Nanobody variants against the urease accessory protein UreF

The target is UreF, a bacterial accessory protein that helps activate urease. The site is a mostly helical surface where nonpolar side chains lie among charged ones.

Target sequence: MSTDPLLSLLQFADGLFPSGGYAHSFGLEYYVQAGEVRDPAGVEAFVHAHLEGAAGPCDAVAVVAALTLGDREDLDGCLSLDETLDAMKPVAEFREASRQMGRQTLRVAATVTDHPMLRAVSELVEAGRTPGHHPLAFGLAGSALGWPAEAAARAYLYSTAALLVGAALRLLPLGQLDGQRILRAAAPLIERLARETEGKGPADLWSFAPGIEIAGMRHARLDARLFRS

Starting nanobody: QVQLQESGGGLVQPGGSLRLSCAASGFTGITLRMSWVRQAPGEGREWVSVIRTFKGRTYYVDSVKGRFTIARDNVKNTLYLLMDSLKSDDTAVYYCAKEVFSVERGLLEYWGQGTQVTVSS

Computed backbone of the complex, before any changes:
């Protein structure tokens, strides 16, 4: 078994990973239809706001917490974290996106690894006994595959930024080079937020992205939609 | 029908060695750990050694460290305890235990019937 986590990090963070994330814009579609995001600078600002206000302080912290809980084989801790993640997502479409992506990630991870915690959590999700949020699934995959905690956080945040940029390319007349510039511009923020997960656990999750949450609620009322969120 | 069946116990002189075996059959849930637990006359149960499914991590009670080795053979579905440098204090009934998760029953621990180990000069 390889001791280098690089290939599995690339696999699970890749845009082609079958998490179903491509179906979600996390409120970006509303901003575009409302005329509030129109160009690469607007997309960059949205990506930064999402990472700073939600993905970093909530989801990436949960990824690292889940990785630790998986290493300890702490099933009750995993279920408690999942409940906290569910409560931290008041926007229904964001909550359902996180659950859907988590279920897909658990299915793949349980298939390609031999981790009893992944299998147990996956079975509980299928039975409707726990939500199965994406950060929990990603962190448990990291436990199974031996990822360093900060690398898991970086990969999760990068994957999130890449999904948002991918959504922007489908919503706006942007070129592929614009997408690459936005991703590169996000790199210092991703590195900082990943470092800020150090020493944090389930009690340290928090989120403050009120504009994006309002956009997510308004997205549910759009007449024409490409995305589920 | 689930079953854990221990074997390999017996009478041995101090300093001797034994290998305990535990054959597992009929289990369908997710195994999280397997253990050897001993109970000496008039005493409570003591977890002697544990092996977890994830990464094969092991635990040993201090009194047996360096003398006992837990091992698992997944092909034979068998758990082993290799006991070296046996002492009279190791005299006990040794049980195999298996912790299994299922959605229907949660985490349950199943026990074998035990095998007697007697260390006497």
């Amino acid at each position: 078994m390889s001791t280098d986590p690089l290939l599995s990090l690339l696999q699970f963070a890749d845009g082609l990973f079958p998490s179903g994330g491509y179906a979600h814009s996390f409120g970006l579609e509303y901003y575009v239809q409302a005329g509030e995001v129109r160009d690469p600078a607007g997309v960059e600002a949205f990506v930064h706001a999402h990472l700073e206000g939600a993905a970093g302080p909530c989801d990436a912290v949960a990824v690292v917490a889940a990785l630790t809980l998986g290493d300890r084989e702490d099933l009750d801790g995993c279920l408690s974290l999942d409940e906290t993640l569910d409560a931290m997502k008041p926007v229904a479409e964001f909550r359902e996106a996180s659950r859907q992506m988590g279920r897909q990630t658990l299915r793949v991870a349980a298939t390609v690894t031999d981790h009893p915690m992944l299998r147990a959590v996956s079975e509980l999700v299928e039975a409707g006994r726990t939500p199965g949020h994406h950060p929990l699934a990603f962190g448990l995959a990291g436990s199974a595959l031996g990822w360093p905690a900060e690398a898991a956080a970086r990969a999760y945040l990068y994957s999130t930024a890449a999904l948002l940029v991918g959504a922007a390319l489908r919503l706006l007349p942007l070129g592929q080079l614009d997408g690459q510039r936005i991703l590169r511009a996000a790199a210092p923020l991703i590195e900082r937020l990943a470092r800020e997960t150090e020493g944090k656990g389930p009690a340290d999750l928090w989120s403050f992205a009120p504009g994006i949450e309002i956009a997510g609620m308004r997205h549910a009322r759009l007449d024409a939609r490409l995305f589920r969120s | 029908q689930v079953q854990l069946q221990e074997s390999g116990g017996g009478l041995v002189q101090p300093g001797g060695s034994l290998r305990l075996s535990c054959a597992a059959s009929g289990f369908t849930g997710i195994t999280l750990r397997m253990s050897w637990v001993r109970q000496a006359p008039g005493e409570g149960r003591e977890w002697v050694s544990v092996i977890r499914t994830f990464k094969g991590r092991t635990y040993y009670v201090d009194s047996v460290k360096g003398r006992f080795t837990i091992a698992r053979d997944n092909v034979k579905n068998t758990l082993y305890l290799l006991m070296d440098s046996l002492k009279s204090d190791d005299t006990a009934v040794y049980y195999c235990a298996k912790e299994v998760f299922s959605v229907e029953r949660g985490l349950l621990e199943y026990w074998g019937q035990g095998t007697q180990v007697t260390v006497s000069s």

Numbering runs sequentially along each chain, not by an antibody scheme. All structures and binding outcomes here are computed, and none is measured. Each candidate makes one replacement in the parent sequence, the best nanobody so far.

1. What happens on changing Leu32 to Phe in CDR1, where leucine rests against the target's Pro116? The candidate is predicted to bind better and becomes the parent sequence. Phe32 keeps that contact and adds UreF's Met117 and Ala120, so the broader ring probably covers more of this nonpolar patch.

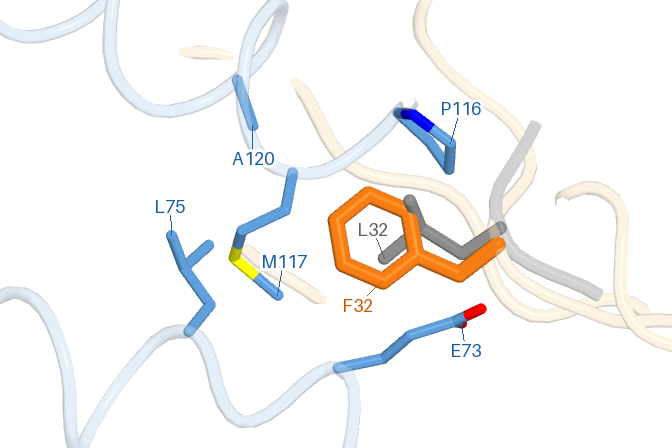
Leu32 to Phe, with the old side chain gray, the new one orange, and target residues including Pro116, Met117 and Ala120 blue. These views use one predicted model apiece and draw its polar contacts as dashes; only those that persist from model to model count as bonds in the text.

2. Phe54 in CDR2 lies against the target's His115, Pro116 and Ala144, so how does Phe54 to Arg fare? It is predicted to bind far worse, and Phe54 stays. No reliable bound arrangement emerges, perhaps because a long, charged side chain cannot reproduce the ring's packing.

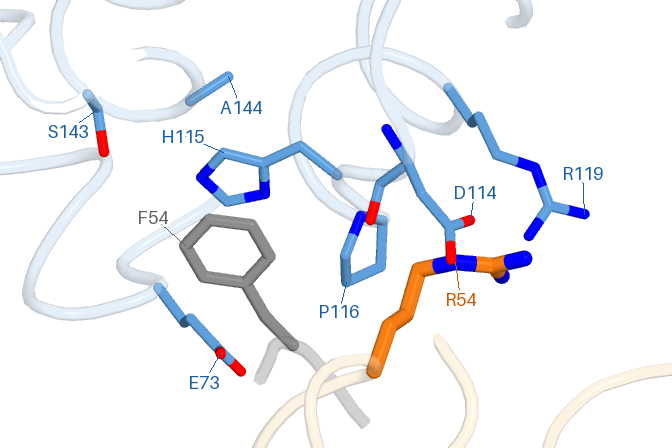
Phe54 to Arg, overlaid on the parent's pose, near target His115, Pro116 and Ala144.

3. What about Phe101 to Arg in CDR3, where the ring meets the target's Leu75, Ala120 and Leu124? Predicted binding is much worse, so Phe101 remains. The complex cannot be modelled with confidence, but burying a charge among these nonpolar residues would probably be costly.

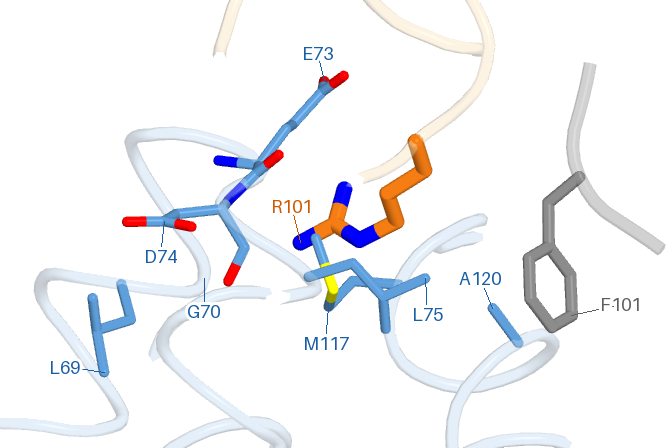
Phe101 to Arg, overlaid on the parent's pose, near target Leu75, Met117 and Ala120.

4. Ile30 in CDR1 touches the target's Pro116, Arg119 and Ala120, so what does Ile30 to Arg do? This candidate is predicted to bind far worse and is set aside. Its placement is uncertain, though arginine may both sacrifice nonpolar packing and repel UreF's Arg119.

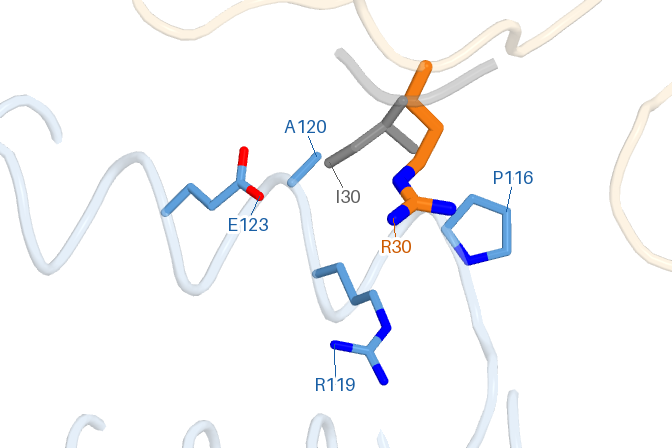
Ile30 to Arg beside target Pro116, Arg119, Ala120 and Glu123.

5. What comes of Glu109 to Asp, at a CDR3 position with no lasting target contact? The candidate is predicted to bind far better, and Asp109 joins Phe32 in the parent sequence. The shorter acid makes no lasting contact either, and the binder's Phe54 loses touch with UreF's Pro116. The contacts do not explain the gain, although an effect on loop shape is possible.

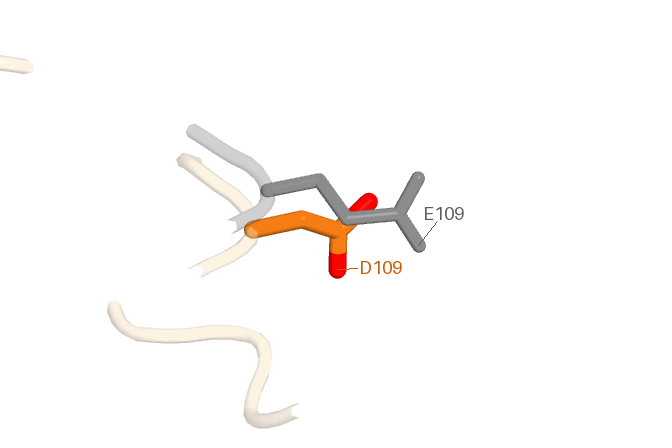
Glu109 to Asp, with no target residue near enough to draw.

6. With Ile30 now touching the target's Glu123 as well as Pro116, Arg119 and Ala120, how does Ile30 to Leu compare? It is predicted to bind much worse and is dropped. Leucine retains only UreF's Arg119 and Ala120, and the binder's Val103 parts from target Leu124. Since the two side chains are isomers, the position of the branch seems to matter.

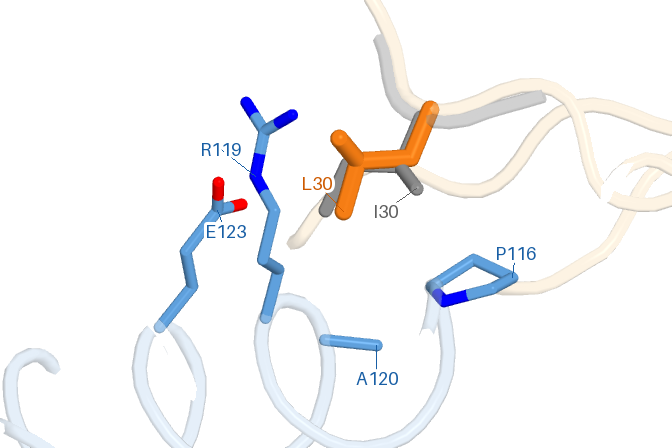
Ile30 to Leu beside target Pro116, Arg119, Ala120 and Glu123.

7. What follows from Phe54 to Asn, now that the ring sits against the target's Asp71, Glu73 and His115? Binding is predicted to be far worse, and the parent sequence stands. Asn54 touches UreF's His115 and Pro116, hydrogen bonds to His115, and forms a backbone hydrogen bond with Glu73. The binder's Lys55 also gains a hydrogen bond to the backbone of target Ser143. These polar bonds, which compete with water, apparently cannot make up for the ring.

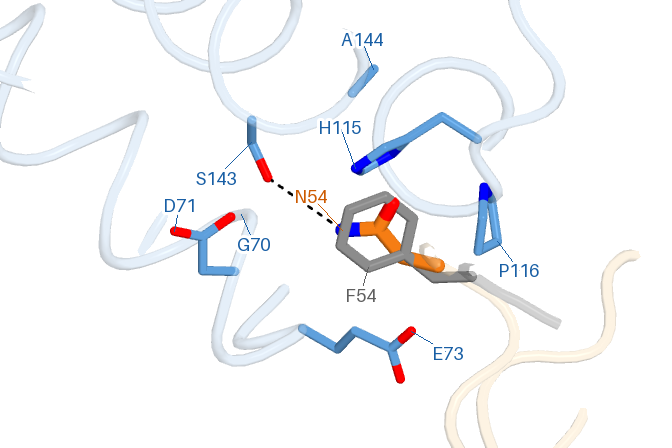
Phe54 to Asn near target Asp71, Glu73, His115 and Pro116.

8. Leu107 in CDR3 leans on the target's Leu75, so what is the effect of Leu107 to Asp? The candidate is predicted to bind worse, and Leu107 is kept. Aspartate has no persistent partner, while the binder's Phe32 and Phe54 lose target Ala120 and Glu73, respectively. The contact between the leucines probably helps seat the wider interface.

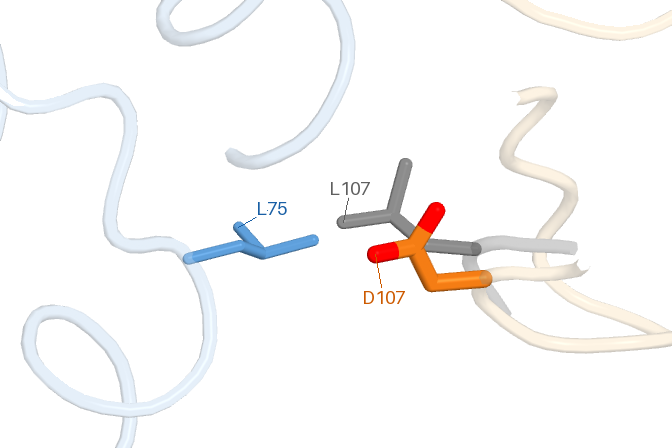
Leu107 to Asp beside target Leu75.

9. How does Val103 to Ala fare in CDR3, where valine touches the target's Glu123, Leu124 and Arg129 and makes a backbone hydrogen bond to Arg129? It is predicted to bind far worse and is not retained. The hydrogen bond survives but all the packing disappears, suggesting that alanine is too short to reach.

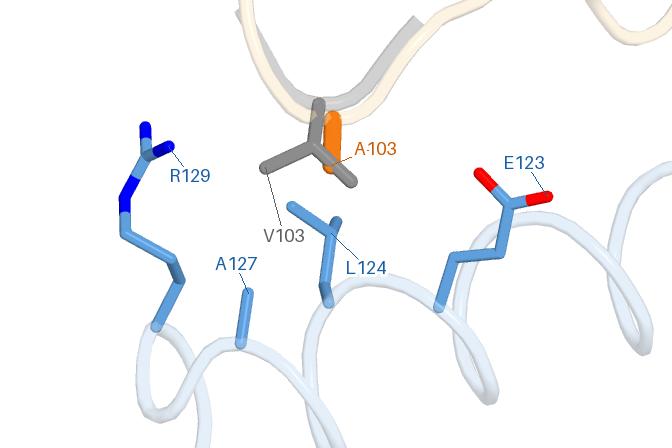
Val103 to Ala among target Glu123, Leu124, Ala127 and Arg129.

10. And Val103 to Tyr, at that same contact with the target's Glu123, Leu124 and Arg129? Predicted binding is again much worse, leaving valine in place. No trustworthy complex is obtained, possibly because the ring is too bulky for a spot where the backbone lies close to UreF.

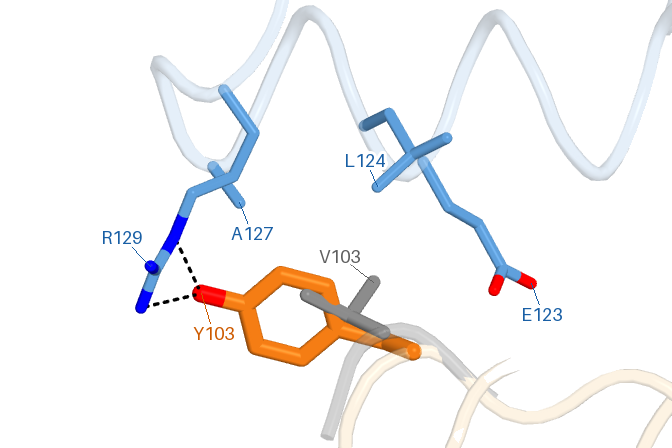
Val103 to Tyr among target Glu123, Leu124, Ala127 and Arg129.

11. Phe32 covers the target's Pro116, Met117 and Ala120, so what does Phe32 to Trp bring? The candidate is predicted to bind worse, and Phe32 stays. Tryptophan keeps those partners and adds UreF's Leu75, while the binder's Phe54 regains target Pro116. Added contacts do not account for the decline, though the larger ring may fit with some strain.

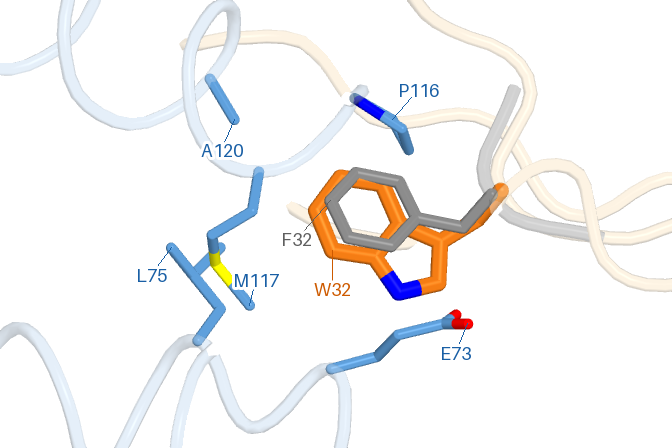
Phe32 to Trp near target Leu75, Pro116, Met117 and Ala120.

12. What happens with Lys55 to Tyr in CDR2, where lysine only grazes the target's Ser143? It is predicted to bind worse and is discarded. Tyr55 reaches UreF's Met1, and the binder's Phe32 and Phe54 gain target Glu73 and Pro116, respectively. However, binder Thr53 loses target Pro116, Phe54 loses target Glu73, and binder Arg57 loses its hydrogen bond to the backbone of target Asp71. This rearrangement of CDR2 contacts may cost more than it returns.

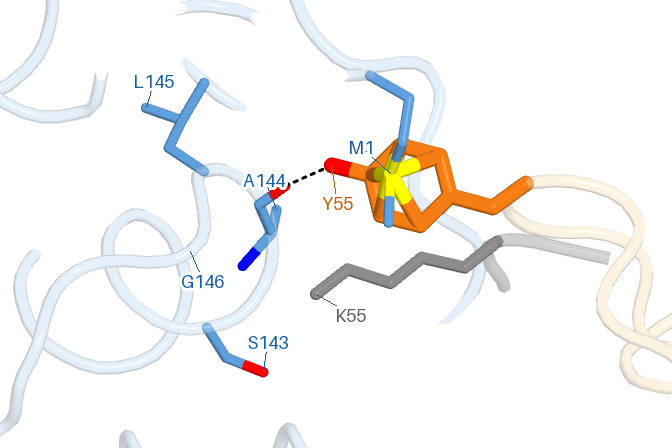
Lys55 to Tyr near target Met1, Ser143 and Ala144.

13. What does Phe32 to Tyr do where the ring meets the target's Pro116, Met117 and Ala120? The candidate is predicted to bind far worse, so the parent sequence is unchanged. Its bound position is unresolved. Tyrosine adds only a hydroxyl, which may be crowded or buried without a hydrogen bond partner.

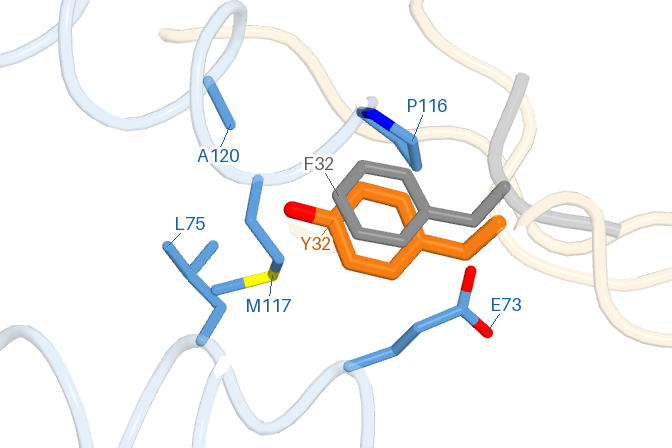
Phe32 to Tyr near target Glu73, Pro116, Met117 and Ala120.

14. How about Val103 to Ser, replacing the side chain that nestles against the target's Glu123, Leu124 and Arg129? This is predicted to bind much worse, and Val103 remains. As with alanine, only the backbone hydrogen bond to UreF's Arg129 persists, so lost packing is the likely cause.

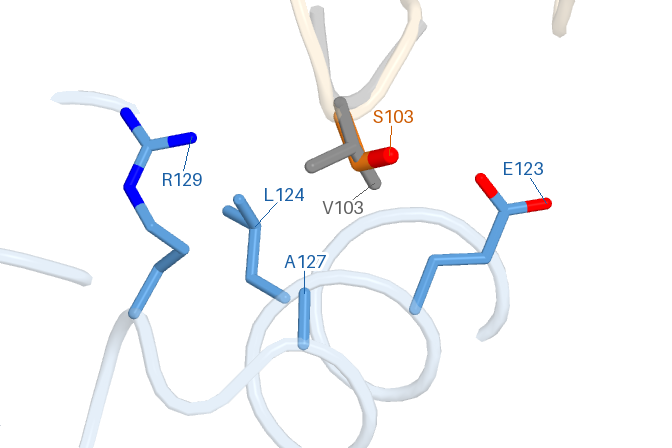
Val103 to Ser among target Glu123, Leu124, Ala127 and Arg129.

15. What results from Glu99 to Arg, reversing a CDR3 charge that has no stable target contact? The candidate is predicted to bind better and becomes the parent sequence. Arg99 has no stable contact either. UreF's Glu73 now touches the binder's Phe32 instead of Phe54, and binder Arg57 loses its bond to target Asp71. These shifts offer no clear explanation, but a more positive binder may suit the site's acidic residues.

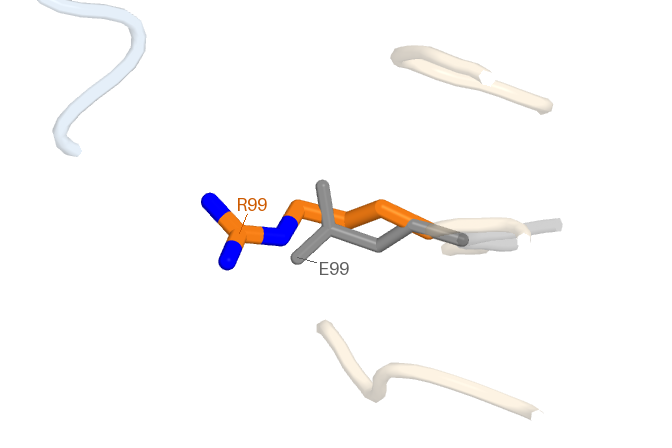
Glu99 to Arg, with no target residue near enough to draw.

16. Given isoleucine's contacts with the target's Pro116, Arg119, Ala120 and Glu123, how does Ile30 to Glu perform? It is predicted to bind worse and is left behind. Glu30 rests only on UreF's Arg119, forming a salt bridge, and lies near the like charge of target Glu123. Repulsion and lost packing probably outweigh the bridge.

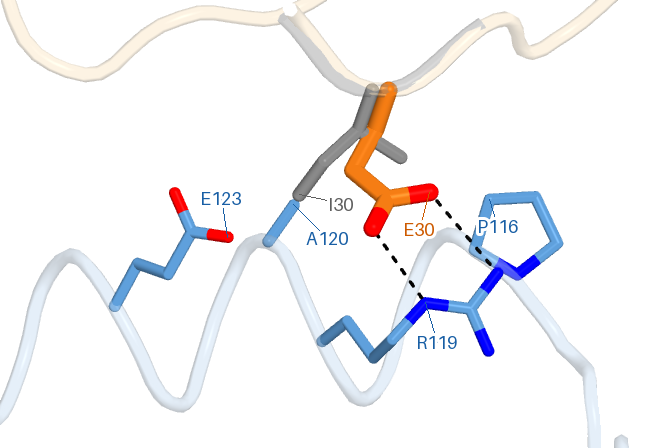
Ile30 to Glu beside target Pro116, Arg119, Ala120 and Glu123.

17. With Phe32 now against the target's Glu73, Pro116, Met117 and Ala120, what comes of Phe32 to His? Predicted binding is far worse, and phenylalanine is retained. Histidine keeps only UreF's Pro116 and Met117. The binder's Arg57 regains its bond to target Asp71, but binder Arg52 loses its salt bridge with target Glu73. The smaller, more polar ring seems to fill this patch poorly.

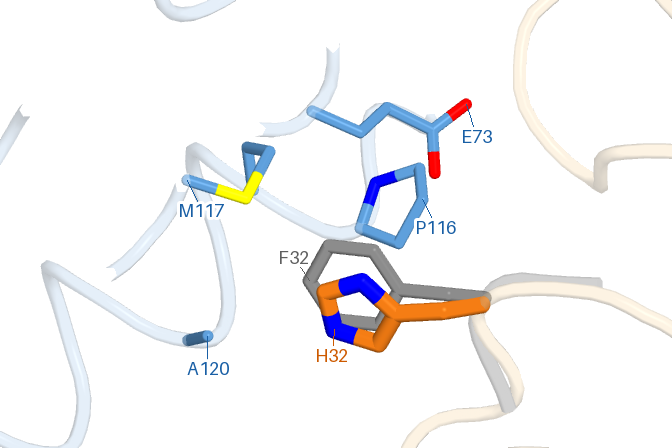
Phe32 to His near target Glu73, Pro116, Met117 and Ala120.

The best design overall is candidate 15, which combines Leu32 to Phe, Glu109 to Asp and Glu99 to Arg. It is predicted to bind far better than the start, with a confidently modelled interface.

Final nanobody: QVQLQESGGGLVQPGGSLRLSCAASGFTGITFRMSWVRQAPGEGREWVSVIRTFKGRTYYVDSVKGRFTIARDNVKNTLYLLMDSLKSDDTAVYYCAKRVFSVERGLLDYWGQGTQVTVSS

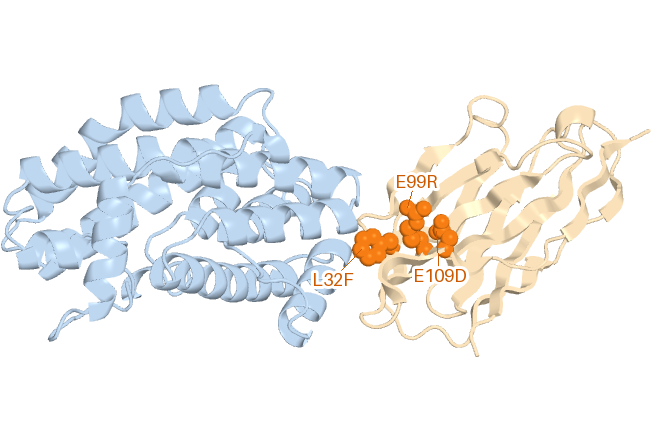
The final complex, with UreF pale blue, the nanobody pale orange and side chains that differ from the start as orange spheres.

The predictions favor closely fitted nonpolar side chains against UreF's Leu75 and its helix from Pro116 to Leu124. In the binder's CDR1, that means isoleucine at 30 and phenylalanine at 32. In CDR2, they favor Phe54 beside target His115, with Arg52 forming a salt bridge to target Glu73. In CDR3, Phe101 and Leu107 cover target Leu75, while Val103 supplies compact packing and a backbone hydrogen bond to target Arg129. The binder's Asp109 and Arg99 are also favored, despite having no lasting target contact.

The predictions disfavor charged or polar replacements at the packing positions, even when these add hydrogen bonds or a salt bridge. They also argue against tyrosine at binder position 55 and against poorly matched shapes, such as leucine at 30, tryptophan at 32, and alanine or tyrosine at 103.